The target was the type VI secretion system lipoprotein TssJ from the Bacteroidota/Chlorobiota group, possibly a single domain of it: MKKNIHYILIFSFLIFFIEGCDEGISPEEEPLVAEAHGIEGTLYFTNWPPADSVIDLRLVAFLNYPPVDIISEVLQGRAKYTDKLPYGVDSINFTLILNPLPADTIRCIAVGQQFGNNIQEDWRLVGVYYTPGDSSFPGRVFIPPDSIVGGINIKVDYKKLPPQP

The starting design was a 72-residue minibinder: SEEIRRERRKLVKKIKKDLKKRFQGEPPMSPAAQEAFNRLMDLLDDYEANPAFSTQDMFDRILEILPEYESQ

The predicted pose of the binder on its target:
């Protein structure tokens, strides 16, 4: 069912004001927001390959490096990734909430592309986050508890793919 | 098509192995985690038995189930 009802935004705003005066009823809403941890930033894309070679596209945060593979790390709970990223855009903002993965050091943040029909085997990294000023090794990012770490910006240039781990 | 069925079976076996490692966490499995694990095993069995169940849909369903119990 569609959720394109424009009055939902205005209606939700009014309901929030009225029920917000009873903040004692739902005290954990504030802690739940404060208990989230993860990363956010912007992905920039150039030199897109043909659309039919981009079967899936995700921003991936790995707690383990080098990863066994994207799918295994995700299924075993050592990585998490975003919803499917759009094809053909110049840039997109992302937020990746890592809960329930622990607040820990992310050892590699990368953009992964499924380029073939084998969902287990046909992935490659097409962009990697590097600490500003150091592109010799994937940038490590410590995530404090209850924190969203921003400024995780990745340039994806399909003419200059990163080394594969 | 026997090769296709073998590849499906191989994929299911690999995914089950990975999920079993995920659910072997330090605390004993909660009732919610056990229910999620059972749903995942049933999902994979359904995928293996039903050629019309696409591999992408099966995987998307796994990724929907995992956060549901973990965000409880």

The site on the target included a helical stretch (Ile71, Ser72, Val74, Leu75, Gln76), strand residues such as Asp56, Arg58, Lys80 and Tyr81, and loop residues such as Pro100, Ile119 and Gln120. The binder met it with helices 1 and 3. All structures and binding changes described here were predicted by computation, and none was confirmed by measurement.

Each variant was built on and compared with the reference, the best design up to that point. Substitutions always refer to the binder.

## Variant 1: positions 18 and 59

Under p.Asp18Thr and p.Phe59Arg, predicted affinity moved sharply downward. In helix 1, Asp18 had hydrogen-bonded to target Ser72 and Gln76. In helix 3, Phe59 had rested against target Ile71, Leu75 and Ile119. The variant could not be placed reliably on the target. Losing the carboxylate or putting a charge into a hydrophobic patch could each have been responsible.

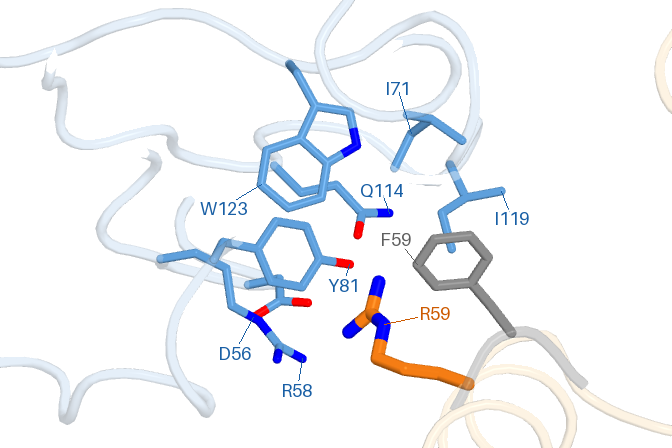
Close-up of p.Phe59Arg, overlaid on the reference pose, with the old side chain in gray, the new one in orange and target residues, including Ile71, Tyr81 and Ile119, in blue. Dashes in these pictures mark polar contacts in a single prediction; a bond that most other predictions lack is treated as absent in the text.

## Variant 2: positions 11, 19 and 70

The thing to know about p.Leu11Thr, p.Leu19Phe and p.Glu70Arg is that together they greatly weakened the modelled interaction. Leu11 and Leu19 of helix 1 had touched target Gln120 and Leu75, respectively, and Glu70 of helix 3 had touched target Pro100. No trustworthy complex emerged, so the effects of a smaller residue, a bulkier one and a reversed charge could not be separated.

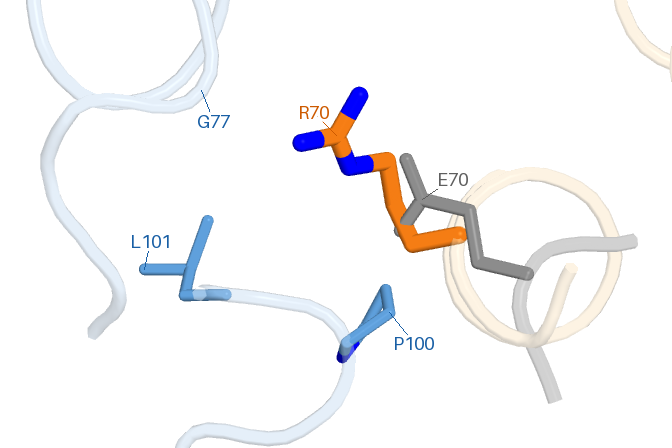
Close-up of p.Glu70Arg, overlaid on the reference pose, with target Gly77, Pro100 and Leu101.

## Variant 3: positions 11 and 59

The short version for p.Leu11Lys with p.Phe59Leu: likely no change in predicted binding. Lys11 still lay against target Gln120, as its long aliphatic stem would allow. Leu59 kept target Ile119 but lost Ile71 and Leu75, and binder Glu70 left target Pro100. A smaller hydrophobic residue thus seemed tolerable at position 59. The reference was retained.

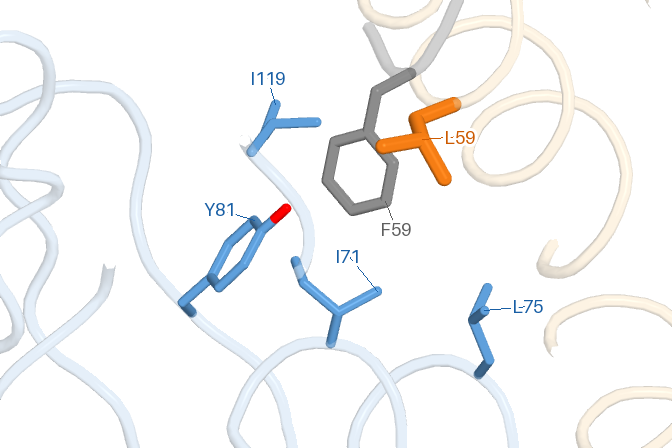
Close-up of p.Phe59Leu with target Ile71, Leu75, Tyr81 and Ile119.

## Variant 4: positions 19, 56 and 62

Calculations indicated that p.Leu19Phe, p.Gln56Asn and p.Ile62Gln strongly disfavored complex formation. Leu19 had packed against target Leu75. In helix 3, Ile62 had grazed that same leucine, and Gln56 had grazed target Asp56, Gln114 and Ile119. The variant found no dependable pose. Added bulk or polarity around target Leu75 was a plausible, unproven cause.

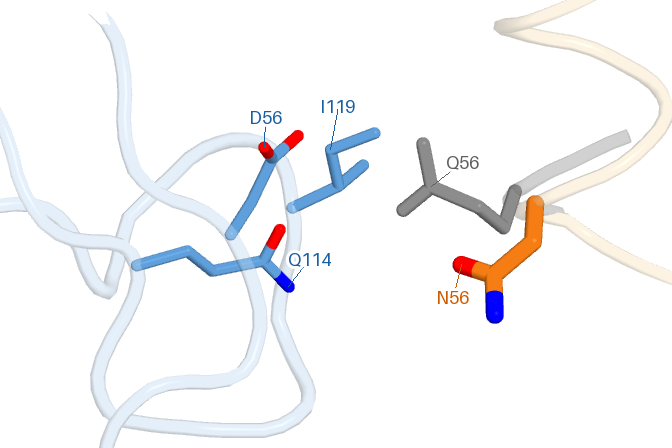
Close-up of p.Gln56Asn, overlaid on the reference pose, with target Asp56, Gln114 and Ile119.

## Variant 5: positions 20 and 62

With p.Lys20Glu and p.Ile62Phe, computed affinity moved upward. Position 20, in helix 1, made no lasting target contact either way. Phe62 packed against target Leu75, which isoleucine had only brushed.

The binder also shifted. Its Leu11 gained target Ile119 and its Gln56 gained target Ile55, while its Lys14 and Asp18 lost their hydrogen bonds to target Ser72 and its Arg22 approached the like-charged target Lys80. The hydrophobic packing may have outweighed those costs, although neither substitution was tested alone. This variant became the reference.

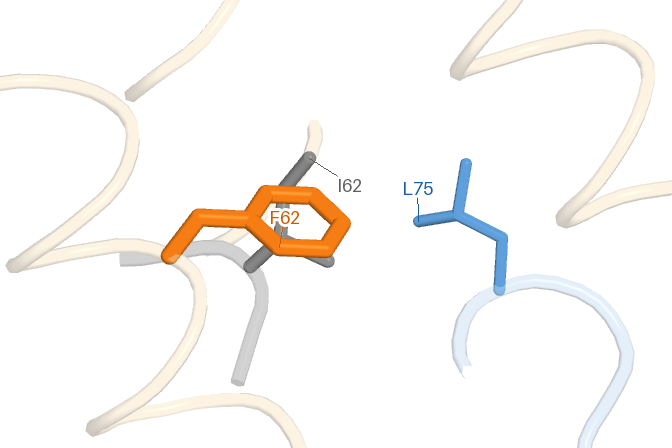
Close-up of p.Ile62Phe with target Leu75.

## Variant 6: positions 16, 61 and 67

The main point about p.Lys16Arg, p.Arg61Gln and p.Pro67Gly is that they strengthened the predicted interaction. Positions 16 (helix 1) and 61 (helix 3) had no persistent target contact before or after. In helix 3, Pro67 had leaned on target Tyr81, whereas Gly67 made a backbone hydrogen bond to it.

Removing the proline ring may have allowed that bond, but the gain belonged to the whole set. It came despite binder Ile15, Asp18 and Leu66 losing packing against target Leu75, Gln76 and Tyr81, respectively. All three substitutions were carried forward.

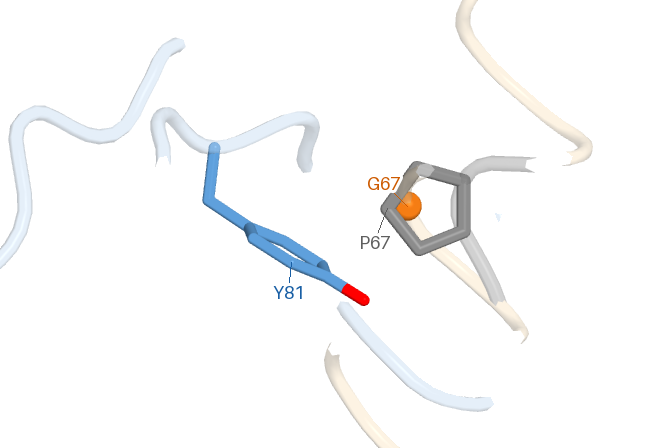
Close-up of p.Pro67Gly with target Tyr81.

## Variant 7: positions 56 and 63

In brief, for p.Gln56Glu and p.Leu63Gly: predicted binding was much worse. Gln56 had touched target Ile55 and hydrogen-bonded to target Gln114. In a shifted pose, Glu56 lay against target Asp56 and Lys84, with a backbone hydrogen bond to target Arg58.

Leu63, in helix 3, had packed against target Arg58 and Tyr81, with a backbone hydrogen bond to the tyrosine, which Gly63 hardly reached. Glycine removes packing surface and tends to destabilize helices, and Glu56 put an acid beside an acid, so either could have hurt. The reference stood.

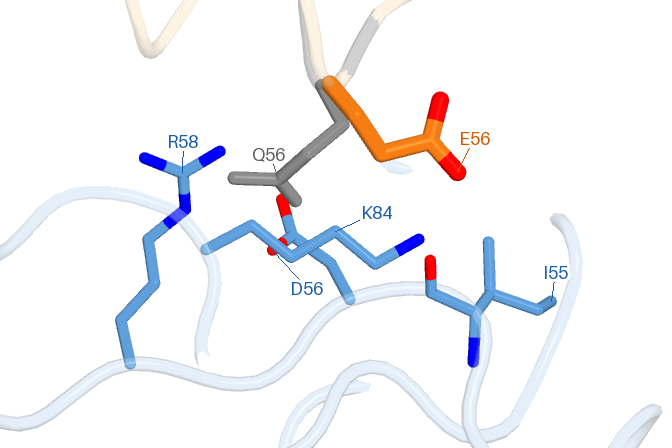
Close-up of p.Gln56Glu, with the old binder overlaid on the new pose, showing target Ile55, Asp56, Arg58 and Lys84.

## Variant 8: positions 70 and 72

Modelling indicated that p.Glu70Lys and p.Gln72Glu disfavored complex formation. In the reference, Glu70 formed a salt bridge with target Lys80. Lys70 lost it and only skimmed target Ile97, Asn99 and Pro100. The binder's terminal residue 72 barely met the target in either form, so the charge reversal at position 70 was the likelier cause. Neither substitution was kept.

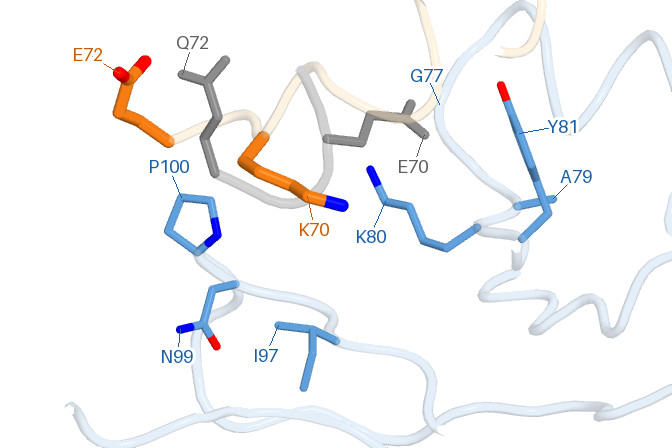
Close-up of p.Glu70Lys and p.Gln72Glu with target residues including Lys80, Asn99 and Pro100.

## Variant 9: positions 22 and 66

Under p.Arg22Lys and p.Leu66Val, expected affinity fell steeply. Arg22, in helix 1, had hydrogen-bonded to the backbone of target Val74 and Leu75. Lys22 kept the bond to Leu75 but lost Val74, perhaps because an amine cannot span neighboring carbonyls as a guanidinium group can.

In helix 3, Val66 packed against target Val74, which leucine had only grazed. However, binder Phe59 lost target Ile71, and binder Glu70 lost its packing on target Lys80. The variant was set aside.

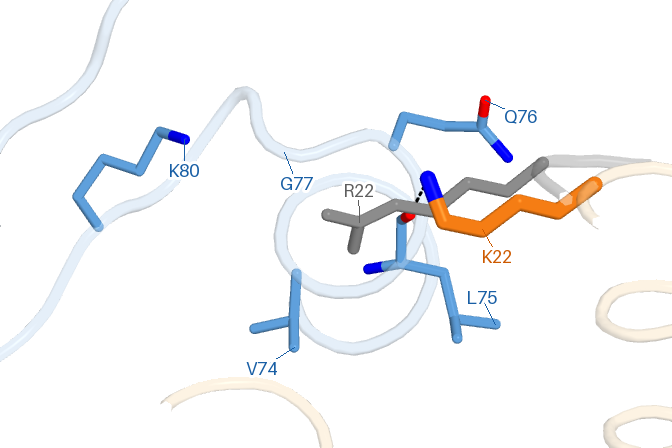
Close-up of p.Arg22Lys with target Val74, Leu75, Gln76, Gly77 and Lys80.

## Variant 10: positions 21, 63 and 72

What mattered about p.Lys21Glu, p.Leu63Glu and p.Gln72Glu was that they severely weakened the computed interaction. In helix 1, Glu21 hydrogen-bonded to target Gln76, which lysine had scarcely touched. Glu63 formed a salt bridge with target Arg58 and a hydrogen bond with target Tyr81, where leucine had packed. Glu72 made no steady contact.

The pose moved, however: binder Leu11 and Thr55 lost target Ile119, and binder Gln56 lost target Ile55. The new polar bonds apparently did not repay the lost packing, and the reference was unchanged.

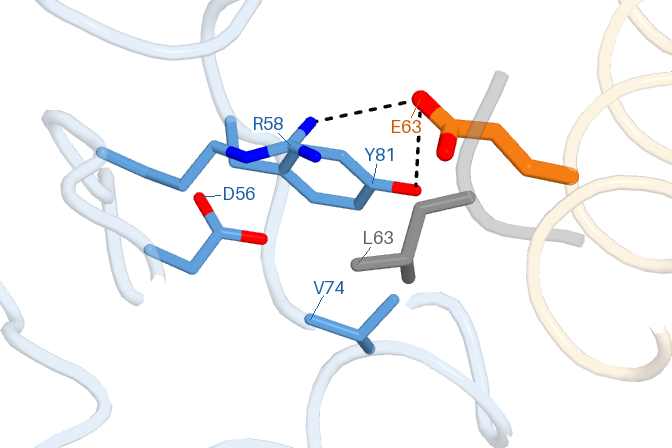
Close-up of p.Leu63Glu with target Asp56, Arg58, Val74 and Tyr81.

## Variant 11: positions 60, 69 and 72

The summary for p.Asp60Arg, p.Tyr69Phe and p.Gln72Phe: likely worse binding, by prediction. Asp60, in helix 3, had formed a salt bridge with target Lys84 while sitting near the like-charged target Asp56. Arg60 engaged neither. Position 69, in the same helix, stayed out of steady contact, and Phe72 merely brushed target Pro100. A positive charge near target Lys84 may have been unwelcome, but the contacts did not settle the cause. Nothing was carried forward.

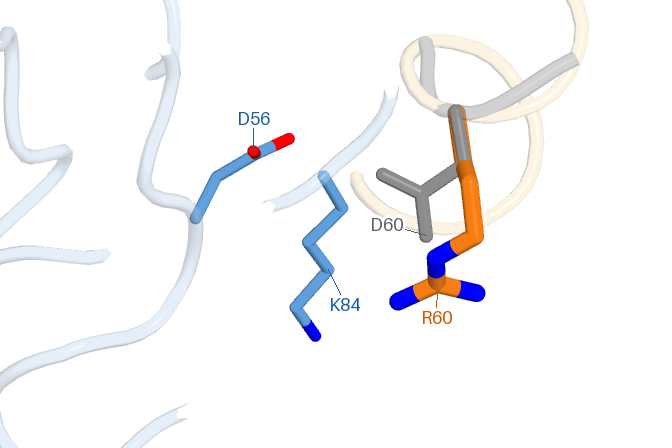
Close-up of p.Asp60Arg with target Asp56 and Lys84.

## Variant 12: positions 60 and 62

Calculations indicated that p.Asp60Asn and p.Phe62Val favored complex formation. Asn60 only grazed target Asp56 and Lys84, giving up the salt bridge along with the repulsion. Val62 barely reached target Leu75, so the phenylalanine's packing had not been essential.

Binder Gly67 lost its bond to target Tyr81, but helix 1 gained contacts: Ile15 packed against target Leu75, and Lys14 formed a salt bridge with target Asp69 and a hydrogen bond with target Ser72. Relieved repulsion or reduced bulk may have let the binder settle better. This variant became the reference.

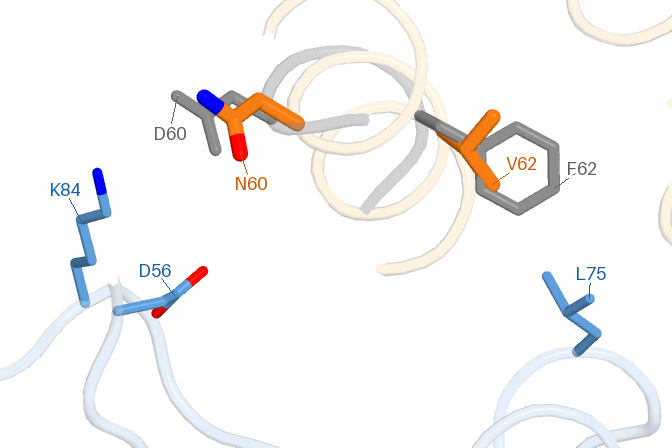
Close-up of p.Asp60Asn and p.Phe62Val with target Asp56, Leu75 and Lys84.

## Variant 13: positions 14 and 56

Under p.Lys14Ile and p.Gln56Asn, predicted affinity hardly moved. Ile14 gave up the bonds to target Asp69 and Ser72 and only brushed target Gln120. Asn56 kept the hydrogen bond to target Gln114 and added one to target Asn117. Either the effects offset each other or the lysine's bonds contributed little. The reference was retained.

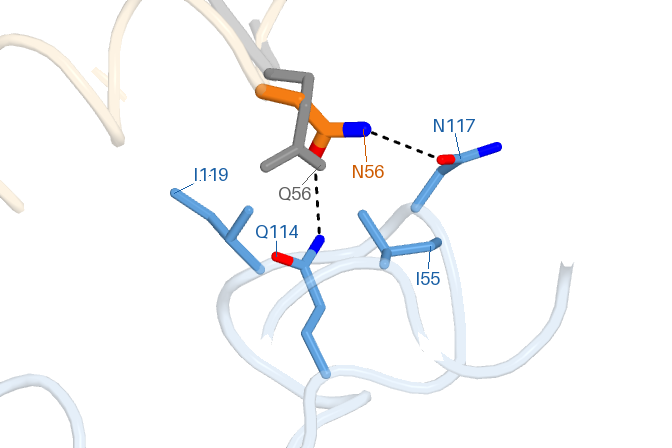
Close-up of p.Gln56Asn with target Ile55, Gln114, Asn117 and Ile119.

## Variant 14: positions 18 and 22

The thing to note about p.Asp18Tyr and p.Arg22Phe is that they greatly weakened the modelled interaction. Both rings lay against the target's helical stretch. However, Tyr18 lacked the hydrogen bonds to target Ser72 and Gln76, and Phe22 lacked those to the backbone of target Val74 and Leu75. Binder Lys14 also lost target Asp69 and Ser72. Packing seemed a poor replacement for hydrogen bonding here, and the pair was dropped.

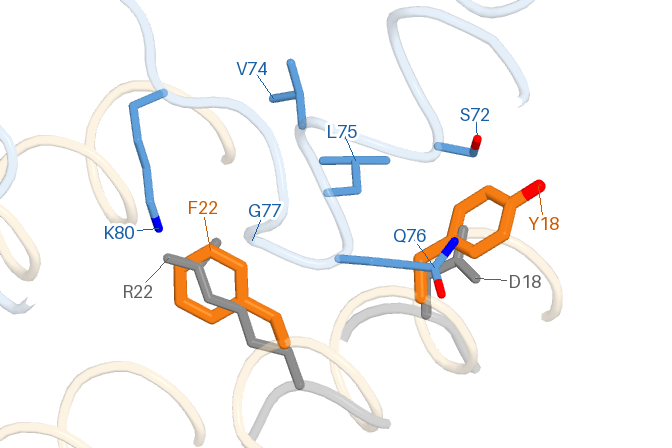
Close-up of p.Arg22Phe and p.Asp18Tyr with target residues including Ser72, Val74, Leu75 and Gln76.

## Variant 15: positions 43, 70 and 71

The short version for p.Leu43Val, p.Glu70Asp and p.Ser71Ala: predicted binding was about the same. Position 43, in helix 2, had no steady target contact, and Ala71, at the end of helix 3, just reached target Asn99. Asp70 preserved the salt bridge with target Lys80, suggesting that charge mattered more there than length. The reference stayed.

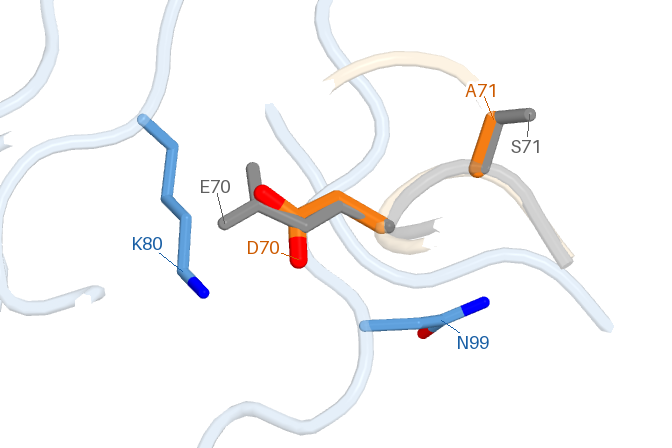
Close-up of p.Glu70Asp and p.Ser71Ala, with the old binder overlaid on the new pose, showing target Lys80 and Asn99.

## Variant 16: positions 19 and 66

Computation indicated that p.Leu19Trp and p.Leu66Met strongly disfavored complex formation. Both leucines had packed against target Leu75. Met66 kept that contact and added target Val74, whereas Trp19 hardly touched Leu75. Every variant with an aromatic residue at position 19 had fared far worse, suggesting a poor fit for rings, although other substitutions always accompanied them. This pair was not kept.

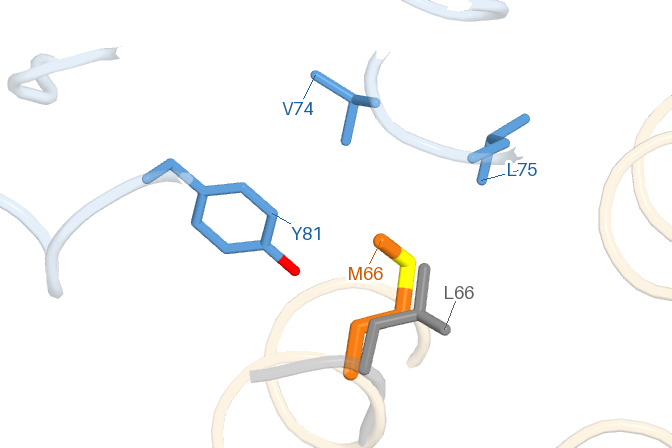
Close-up of p.Leu66Met with target Val74, Leu75 and Tyr81.

## The resulting design

The best design overall was variant 12: SEEIRRERRKLVKKIRKDLEKRFQGEPPMSPAAQEAFNRLMDLLDDYEANPAFSTQDMFNQVLEILGEYESQ

Relative to the start, it carried p.Lys16Arg, p.Lys20Glu, p.Asp60Asn, p.Arg61Gln, p.Ile62Val and p.Pro67Gly. It was predicted to bind far better, with a confidently modelled interface. None of these residues was among its main contacts, so their benefit may have been indirect.

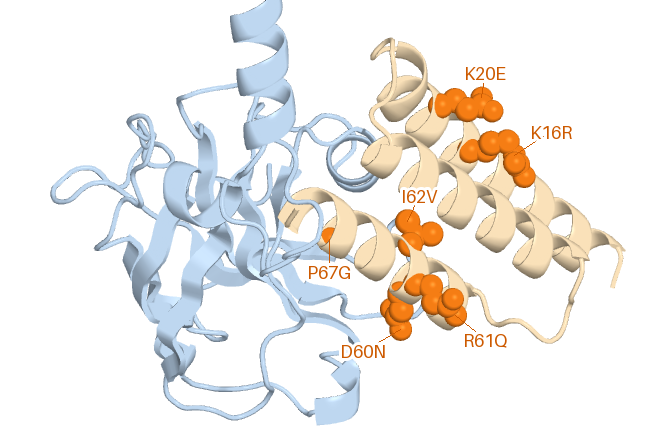
The whole final complex, with the target in pale blue, the binder in pale orange and side chains that differ from the start as orange spheres.

## What the target wanted

The predictions favored hydrophobic cover for target Leu75 from binder Ile15, Leu19 and Leu66, and for target Ile71 and Ile119 from binder Phe59, where leucine was tolerated. They also favored binder Leu63 against target Tyr81, and designs that kept binder Leu11 and Thr55 on target Ile119.

Among the binder's polar residues, they favored Asp18 for target Ser72 and Gln76, Arg22 for the backbone of target Val74 and Leu75, and an acid at position 70 for target Lys80. Neutral amides suited positions 56 and 60, and valine or phenylalanine suited position 62, while Lys14 appeared replaceable.

They argued against aromatic residues at binder positions 18, 19 and 22, lysine at 22, positive charge at 59, 60 or 70, and glycine or glutamate at 63. Because substitutions were always tested in groups, each of these preferences remained an inference.